Design review of a minibinder against the phosphohydrolase YmfB

The starting design is a helical minibinder of 84 residues that rests its first and fifth helices against the loops of YmfB, a Nudix-like NDP and NTP phosphohydrolase from Myxococcota. Every structure here is computed, and any effect on binding is a prediction rather than a measurement.

Target sequence: MVANVGALGDNADMSFPATLVVLVIVTHQGRYLVVQEHDGSWYLPAGRVEHGESLLDAAVRETAEEAGIAVEPTGIIGLDQEWPNGGVRIRVCFEGRPSADPTPKSAADEHTLGARWVTKDELRTMRLRGVDVLAWVERYESGARLPCSAFVWYGT

Starting design: MEELLKEFFVLLYDVVENNFDEETIKELENAPPEEVPEVLAEKSKNPEKAKEVLEIMDKLKAKGVDEEELITYIAKMIKKRDRR

Backbone model:
């Protein structure tokens, strides 16, 4: 065993901050829901899970806040993980469909500048916040998914 | 009015993201709502951008938007900016 085993972190249990994020692939009539961030770039409805909130509740809340769309989550597309700035970021991507009027919000507010339904071809030409938008759409289109019941919630 | 609100949120986002250190963001998060515009004006690293936000607020008020509503938007956008 080399000396660097225990050279770092030997005074702690290596606890670290964690950020939970949800994203949602919302589809309607062959189109994808995107929201415009305040810097002008486009993204999926997404955001941090709040205290006391389930992942499913966060997905519904973020879609309503950012896009003005009531969504019914219908599956889990996947998860990813990264280690930004000394903590962990876990993201869970859901899929869903509108459960009510699919007209997205048009006016800017503190959440987003607005929202649109777009085709996949339109996504390829838009200024996207990141390459992960198309990667999640492609994973969705591959048919990879778990039922929402794969997520078990013990809170209230 | 919608174009002016969009300009307000775009500029406010830029100011909140780029013009305050973490100590000032925490001060804004904890400030009474009525003090928020003063902290924006006095603590911004870019006072010209802070003035632009305040000028747009004046234009919005002239078009009938309640000042309390605008201060609420500022507070919500500051709290949305979460840092470790």
């Amino acid at each position: 065993m080399v000396a660097n085993v225990g050279a770092l972190g030997d005074n702690a249990d290596m606890s670290f901050p964690a950020t939970l994020v949800v994203l949602v692939i919302v589809t309607h009539q062959g189109r994808y829901l995107v929201v415009q961030e305040h810097d002008g770039s486009w993204y999926l409805p997404a955001g941090r899970v709040e205290h006391g909130e389930s992942l499913l509740d966060a997905a519904v809340r973020e879609t309503a806040e950012e896009a003005g769309i009531a969504v019914e989550p219908t599956g889990i597309i996947g998860l990813d993980q990264e280690w930004p700035n000394g903590g962990v970021r876990i993201r869970v991507c859901f899929e869903g469909r509108p459960s009510a009027d699919p007209t997205p919000k048009s006016a800017a507010d503190e959440h987003t500048l607005g929202a649109r339904w777009v085709t996949k071809d339109e996504l390829r030409t838009m200024r996207l916040r990141g390459v992960d938008v198309l990667a999640w759409v492609e994973r969705y289109e591959s048919g990879a998914r778990l039922p929402c019941s794969a997520f078990v919630w013990y809170g209230t | 009015m919608e174009e002016l609100l969009k300009e307000f949120f775009v500029l406010l986002y830029d100011v909140v993201e780029n013009n305050f250190d973490e100590e000032t963001i925490k001060e804004l998060e904890n400030a009474p709502p009525e003090e928020v515009p003063e902290v924006l004006a006095e603590k911004s690293k870019n006072p010209e951008k802070a003035k632009e936000v305040l000028e747009i607020m004046d234009k919005l008020k002239a078009k009938g938007v309640d000042e309390e509503e605008l201060i609420t938007y500022i507070a919500k956008m500051i709290k949305k900016r979460d840092r470790r």

From the binder's first helix, Lys6 lies against the target's Ala108 and Leu113, Phe9 covers Ala108 through Glu110, Val10 meets Leu113, and Tyr13 rests on His38 and Asp39. From the fifth helix, Tyr73 and Lys76 press on the target's Glu110, the lysine forming a salt bridge, while Met77 touches the target's His38. Mutations always refer to the binder, and each trial is built on and compared with the best design so far.

Trial 1 makes F9Y, which is predicted to be harmful. Phe9 lies across the target's Ala108, Asp109 and Glu110, and with tyrosine the complex can no longer be modelled confidently. The added hydroxyl may be hard to accommodate there, but no reliable structure confirms this.

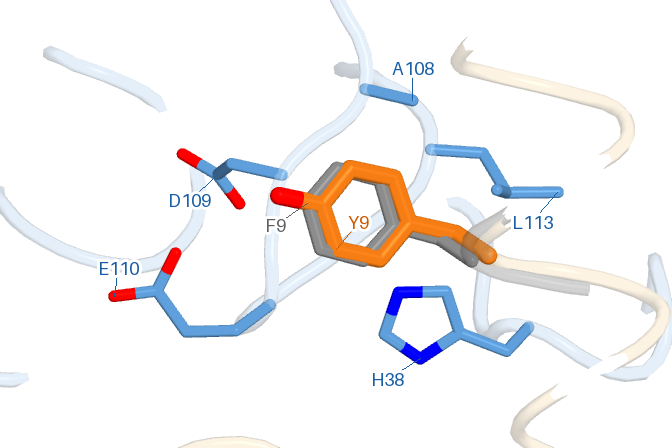
F9Y is shown near the target's Ala108, Asp109 and Glu110, with the old side chain gray, the new one orange and target residues blue. The close-ups each come from a single predicted structure, whose polar contacts are dashed; the text counts only contacts that most of the models share.

Trial 2 combines Y13H, E67K and K80R, and is predicted to be harmless but no improvement. His13 keeps the tyrosine's contacts with the target's His38 and Asp39, and position 67 stays clear of the target. The pose shifts, and Arg80 hydrogen-bonds to the backbone of the target's His111, which Lys80 only grazed. The mutations are not kept.

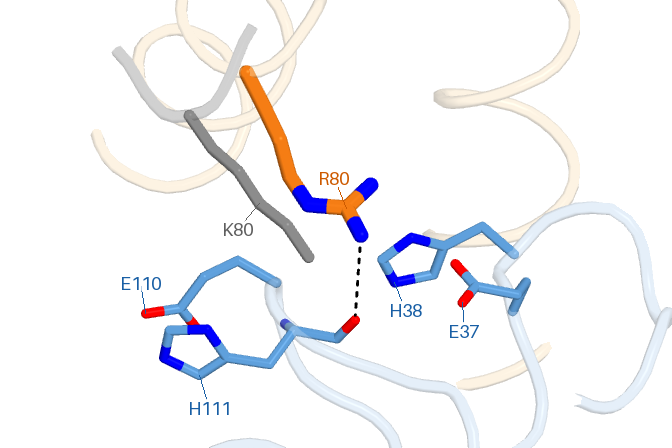
K80R is shown with the target's Glu37, His38, Glu110 and His111.

In trial 3, F9L, Y73F, K76Y and M77Q together are predicted to be harmful. The original residues hold the target's His38 and the loop around Glu110, and the variant has no dependable placement. Losing the Phe9 ring or the Lys76 charge could each matter, but their effects cannot be separated.

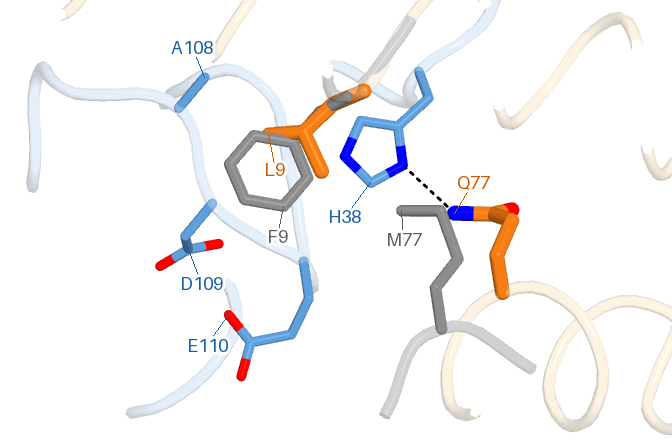
F9L and M77Q are shown beside the target's His38, Ala108, Asp109 and Glu110.

Trial 4 brings K6R, Y13H and K80Q, a set predicted to be helpful. In a shifted pose, Arg6 stays against the target's Leu113 and trades contact with Ala108 for a hydrogen bond to Gln36. Gln80 bonds to the backbone of the target's Glu110, while His13 keeps the same partners as tyrosine. The new hydrogen bonds plausibly explain the gain, though no mutation is isolated. All three are carried forward.

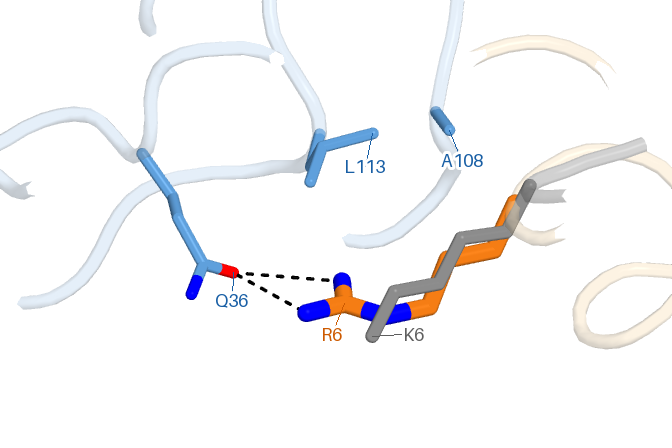
K6R is shown with the target's Gln36, Ala108 and Leu113.

For trial 5, the mutations V16I, R83S and R84K are predicted to be helpful. Position 16 remains off the interface, but the binder's tail settles onto the target. Arg83 only brushed the target's Arg48, whereas Ser83 lies against it and pairs with it backbone to backbone. Arg84 had a salt bridge to the target's Glu37 but sat near the positive Arg129. Lys84 bridges both Glu37 and Glu66, fits against Tyr43 and Ala46, and makes a backbone hydrogen bond to Arg91.

The binder's Lys79 and Asp82 also gain backbone bonds, to the target's Arg48 and Arg89 respectively, and Arg6 regains Ala108. Lysine's compact charged tip may suit an acidic site bordered by arginines. This becomes the best design so far.

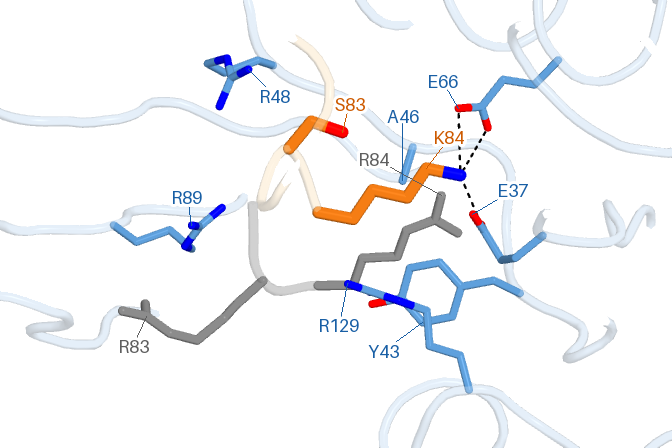
R84K and R83S are shown near the target's Glu37, Arg48, Glu66 and Arg129, with the old binder laid onto the new pose.

Trial 6 tries Q80H, S83Y and K84R, and the combination is predicted to be harmful. His80 loses the glutamine's hydrogen bonds to the target's Glu110 and His111, and Tyr83 touches Arg48 without the backbone pairing. Arg84 keeps both salt bridges but leaves the target's Tyr43 and Ala46 and approaches Arg129. The backbone bonds from the binder's Lys79 and Asp82 also go, suggesting a loosened tail.

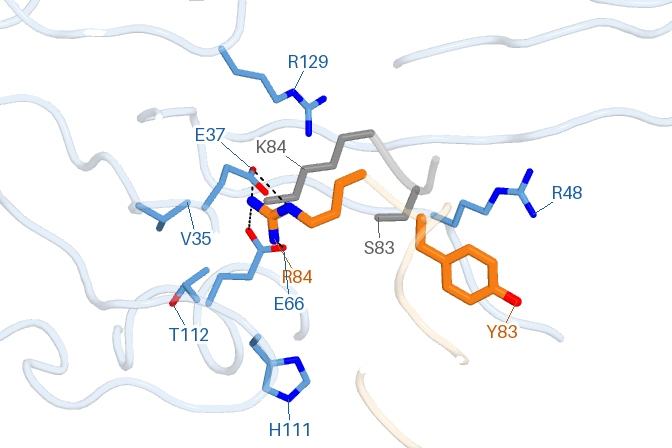
K84R and S83Y are shown with the target's Glu37, Arg48, Glu66 and Arg129.

With E2Q, K76D and K84E, trial 7 is predicted to be very harmful. Gln2 only skims the target, as the glutamate did. Asp76 replaces a salt bridge to the target's Glu110 with a like charge, and Glu84 makes no lasting contact where lysine bridged Glu37 and Glu66. Repulsion at both acidic sites is a likely explanation.

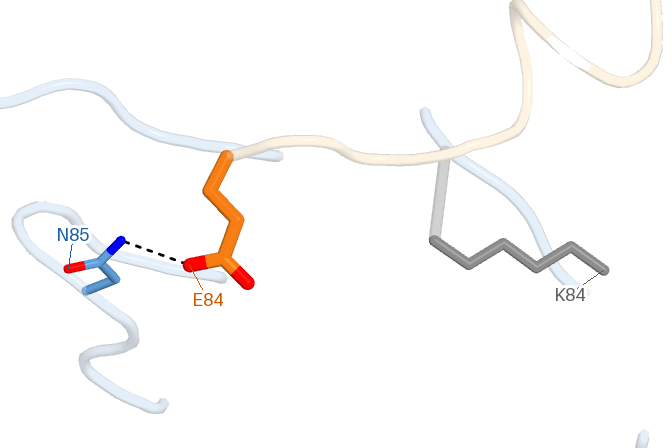
K84E is shown near the target's Asn85, with the old binder laid onto the new pose.

Trial 8 makes M77H alone, and it is predicted to be very harmful. Met77 touches both His38 and Glu110 on the target, while histidine here reaches only His38. The binder's Gln80 also loses its bond to the Glu110 backbone, and Arg6 leaves the target's Ala108. In these surroundings, the mutation seems to weaken the hold on that loop.

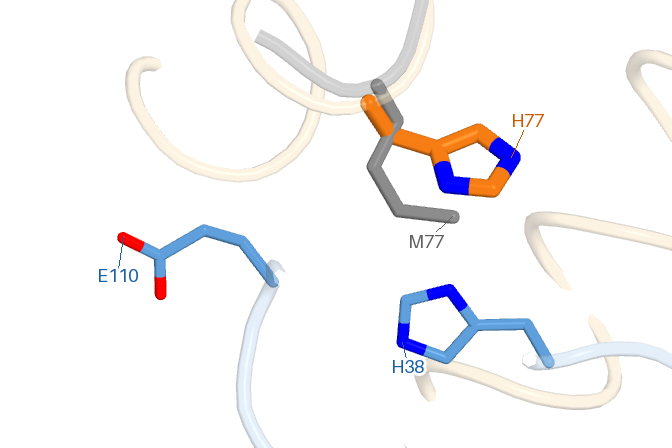
M77H is shown with the target's His38 and Glu110.

Trial 9 joins E29K, Y73R, K76R and M77H, which together are predicted to be helpful. Arg73 adds a salt bridge to the target's Glu110 that tyrosine could not make, and Arg76 keeps the existing bridge while extending to His111. His77 now touches both His38 and Glu110 and hydrogen-bonds to the Glu110 backbone. Lys29 has no steady contact, and Phe9 slips off the target's Ala108.

The contrast with trial 8 shows that the predicted effect of His77 depends on the accompanying mutations. The arginines may hold Glu110 where the histidine can reach it. All four mutations are kept.

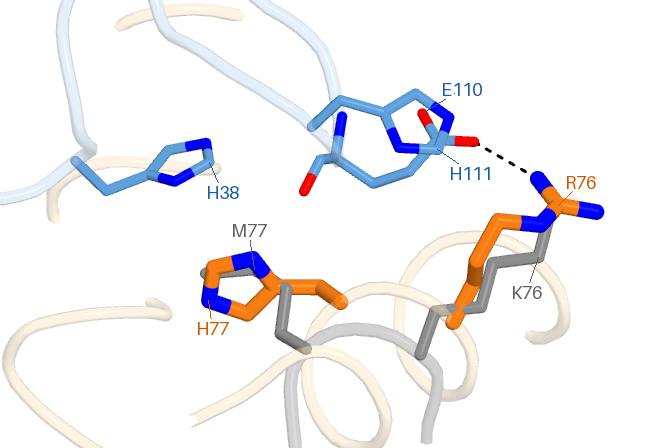
M77H and K76R are shown against the target's His38, Glu110 and His111.

In trial 10, R6L, H77L and K84E are predicted to be very harmful. Leu6 still touches the target's Leu113 but cannot reproduce arginine's hydrogen bonds to Gln36 and the Leu113 backbone. Leu77 likewise keeps its packing and loses the bond to the Glu110 backbone. Glu84 gives up both salt bridges, retaining only a backbone bond to the target's Arg89. Nonpolar contact apparently does not make up for these combined polar losses.

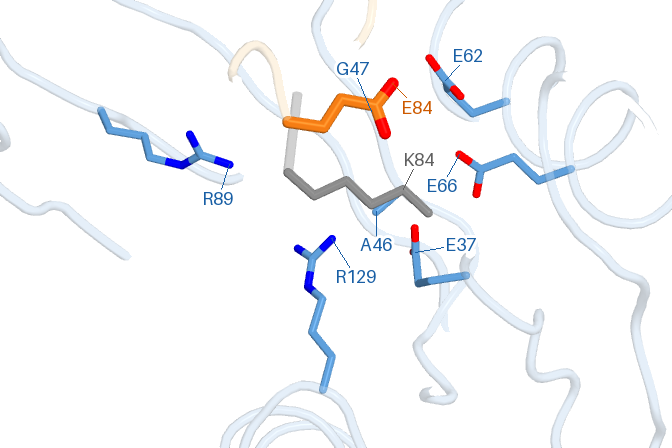
K84E is shown with the target's Glu37, Glu62, Glu66, Arg89 and Arg129.

Trial 11 introduces L5W, R6V, F9I and H77Y, and is predicted to be very harmful. The mutations remove Arg6's hydrogen-bonding group and the Phe9 ring, and enlarge positions 5 and 77 beside the target's Ala108 and Glu110 loop. No trustworthy arrangement emerges, so contacts cannot identify the cause.

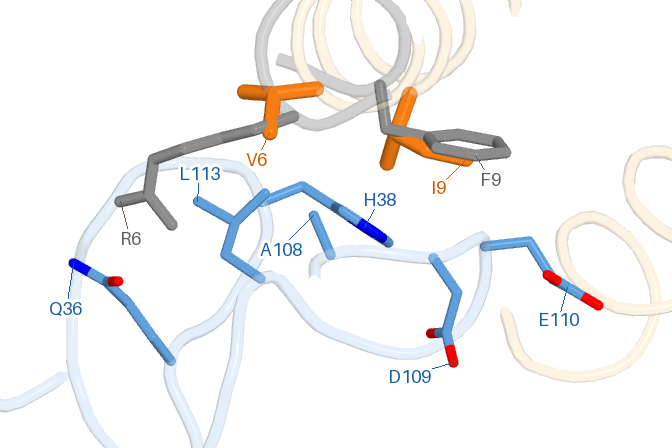
F9I and R6V are shown near the target's Gln36, Ala108, Glu110 and Leu113.

The mutations in trial 12 are E2R, R73A and R81W, predicted to be very harmful as a group. Ala73 still touches the target's Glu110, but the salt bridge is gone. Arg2 trades contact with the target's Ala107 for a hydrogen bond to Ser106, and Trp81 only grazes Arg48, as arginine did. The missing bridge is the clearest loss, though it may not explain the whole drop.

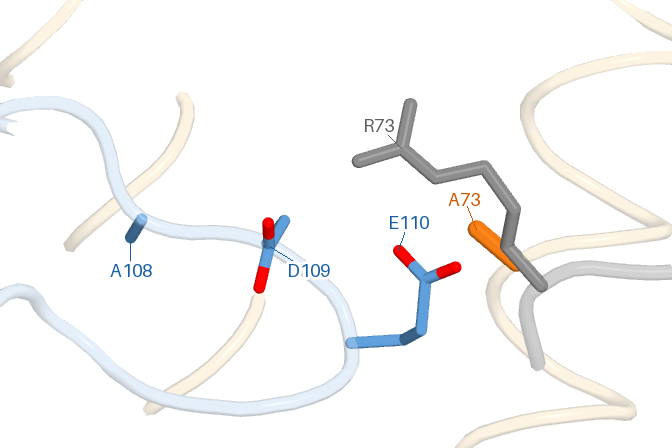
R73A is shown beside the target's Ala108, Asp109 and Glu110.

Trial 13 makes R73H, D82Y and K84Y, which are predicted to be very harmful. They remove the charges that pair with the target's Glu110, Glu37 and Glu66 and put bulky rings into the tail. The binder's placement becomes uncertain, leaving any explanation tentative.

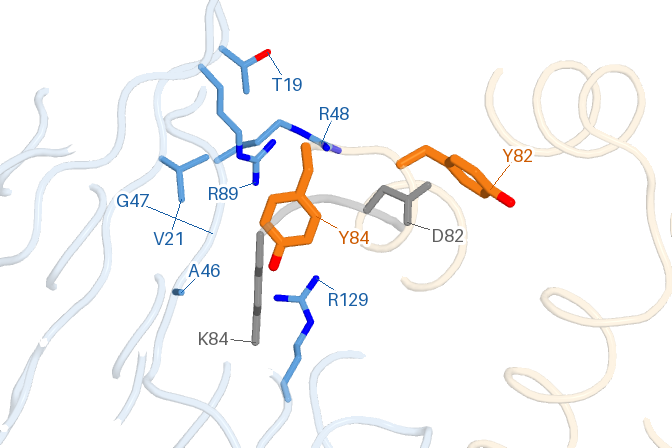
K84Y and D82Y are shown near the target's Ala46, Arg48, Arg89 and Arg129, with the variant laid onto the earlier design's pose.

For trial 14, E2S, R73H and K84Y are predicted to be very harmful. Ser2 loses touch with the target's Ala107, and His73 offers Glu110 a hydrogen bond in place of a salt bridge. Tyr84 leaves the acidic site to lie against the target's Arg48 and Arg89, and Ser83 loses its backbone pairing. This again suggests that positive charge matters at binder position 73, 84 or both.

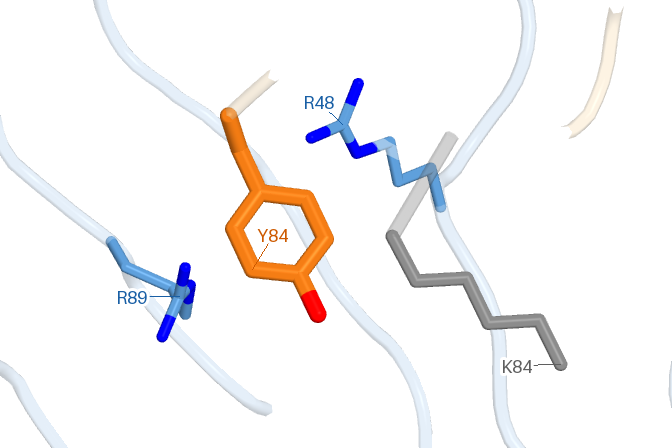
K84Y is shown with the target's Arg48 and Arg89, with the old binder laid onto the new pose.

Trial 15 makes L5V, which is predicted to be helpful. Leu5 only brushes the target's Ala108, and valine brushes both Ala108 and Asp109. A shorter side chain may fit more easily beside the loop, but such light contacts do not really explain the gain. Val5 is carried forward.

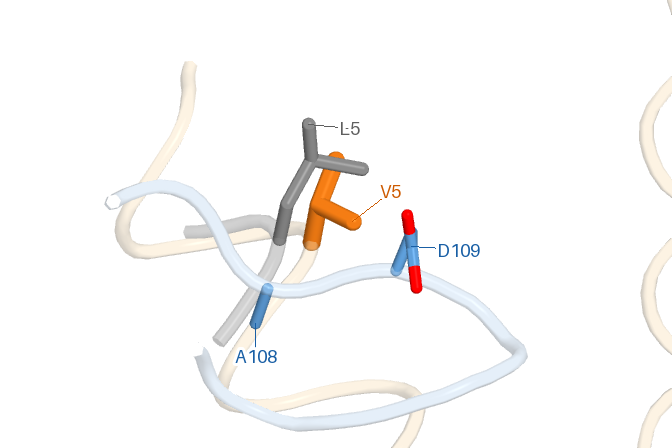
L5V is shown beside the target's Ala108 and Asp109.

In trial 16, E34D is predicted to be harmless, with no gain. This position in the binder's third helix has no steady target contact with either residue, and the mutation is not kept.

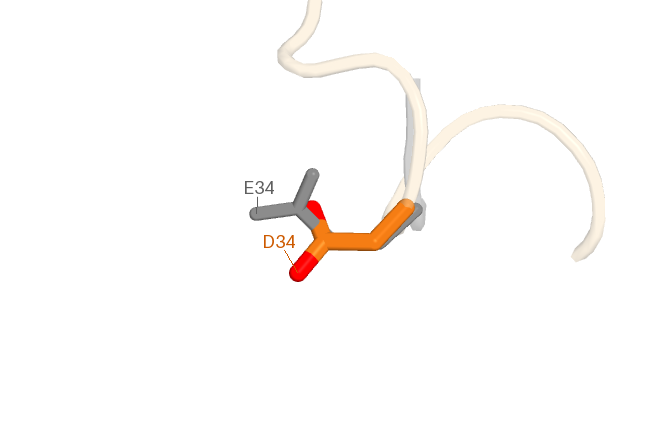
E34D is shown, with no target residue close enough to be drawn.

Trial 17 combines M1G, F20Y and V39L, and is predicted to be neutral. None of these positions engages the target before or after, so the unchanged result is unsurprising. The best design so far stands.

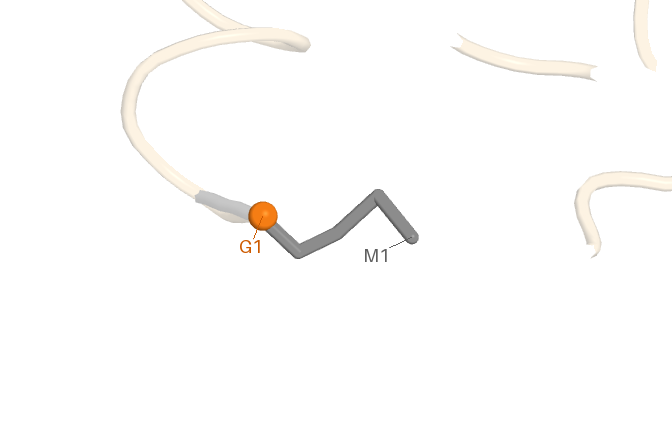
M1G is shown, with no target residue near enough to appear.

Trial 18 tries E2D, R6P and K84R, a set predicted to be very harmful. Asp2 leaves the target's Ala107. Pro6 loses both the packing and the hydrogen bond at the target's Leu113, and Val10 loses that residue too, perhaps because proline distorts the helix. Arg84 keeps the salt bridges and the packing, but again places its charge near the target's Arg129. Damage to the first helix may therefore contribute as much as the tail does.

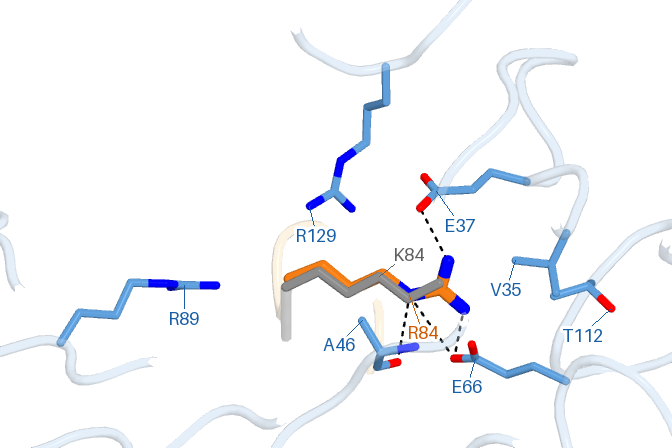
K84R is shown with the target's Glu37, Ala46, Glu66, Arg89 and Arg129.

The best design overall is the one from trial 15. It carries L5V, K6R, Y13H, V16I, E29K, Y73R, K76R, M77H, K80Q, R83S and R84K, has a confidently modelled interface, and is predicted to bind far better than the start.

Final design: MEELVREFFVLLHDVIENNFDEETIKELKNAPPEEVPEVLAEKSKNPEKAKEVLEIMDKLKAKGVDEEELITRIARHIKQRDSK

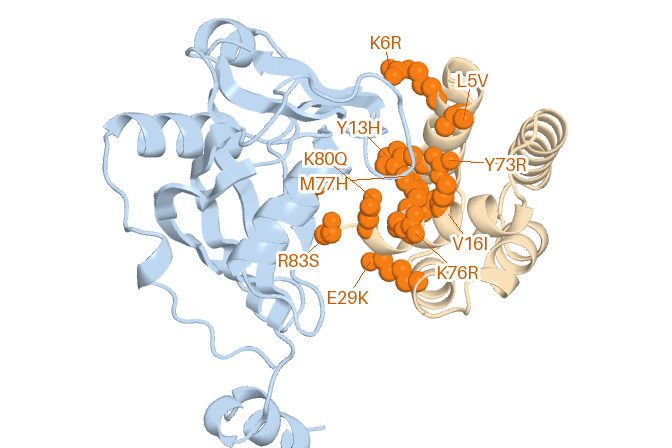
The whole final complex is shown with the target pale blue, the binder pale orange and the side chains that differ from the start as orange spheres.

The predictions favor a binder that grips the target's Glu110 loop from two helices and anchors its tail at Glu37 and Glu66. On the first helix, they favor Arg6 and Val10 against the target's Leu113, phenylalanine at position 9, a ring such as histidine at 13 against His38 and Asp39, and valine over leucine at 5. On the fifth, they favor Arg73 and Arg76 pairing with the target's Glu110, and Gln80 bonding to its backbone. His77 is favored only in the company of those arginines. In the tail, they favor a small Ser83 with its backbone paired to the target's Arg48, and Lys84 in the acidic site.

The predictions argue against tyrosine at binder position 9. Less directly, since these mutations come in groups, they disfavor acidic residues at 76 or 84, uncharged replacements for Arg73, nonpolar residues or proline at 6, and bulky aromatics in the tail. Arginine at 84 looks less suitable than lysine, possibly because of the target's nearby Arg129. The trials that change only positions away from the interface offer no predicted gain.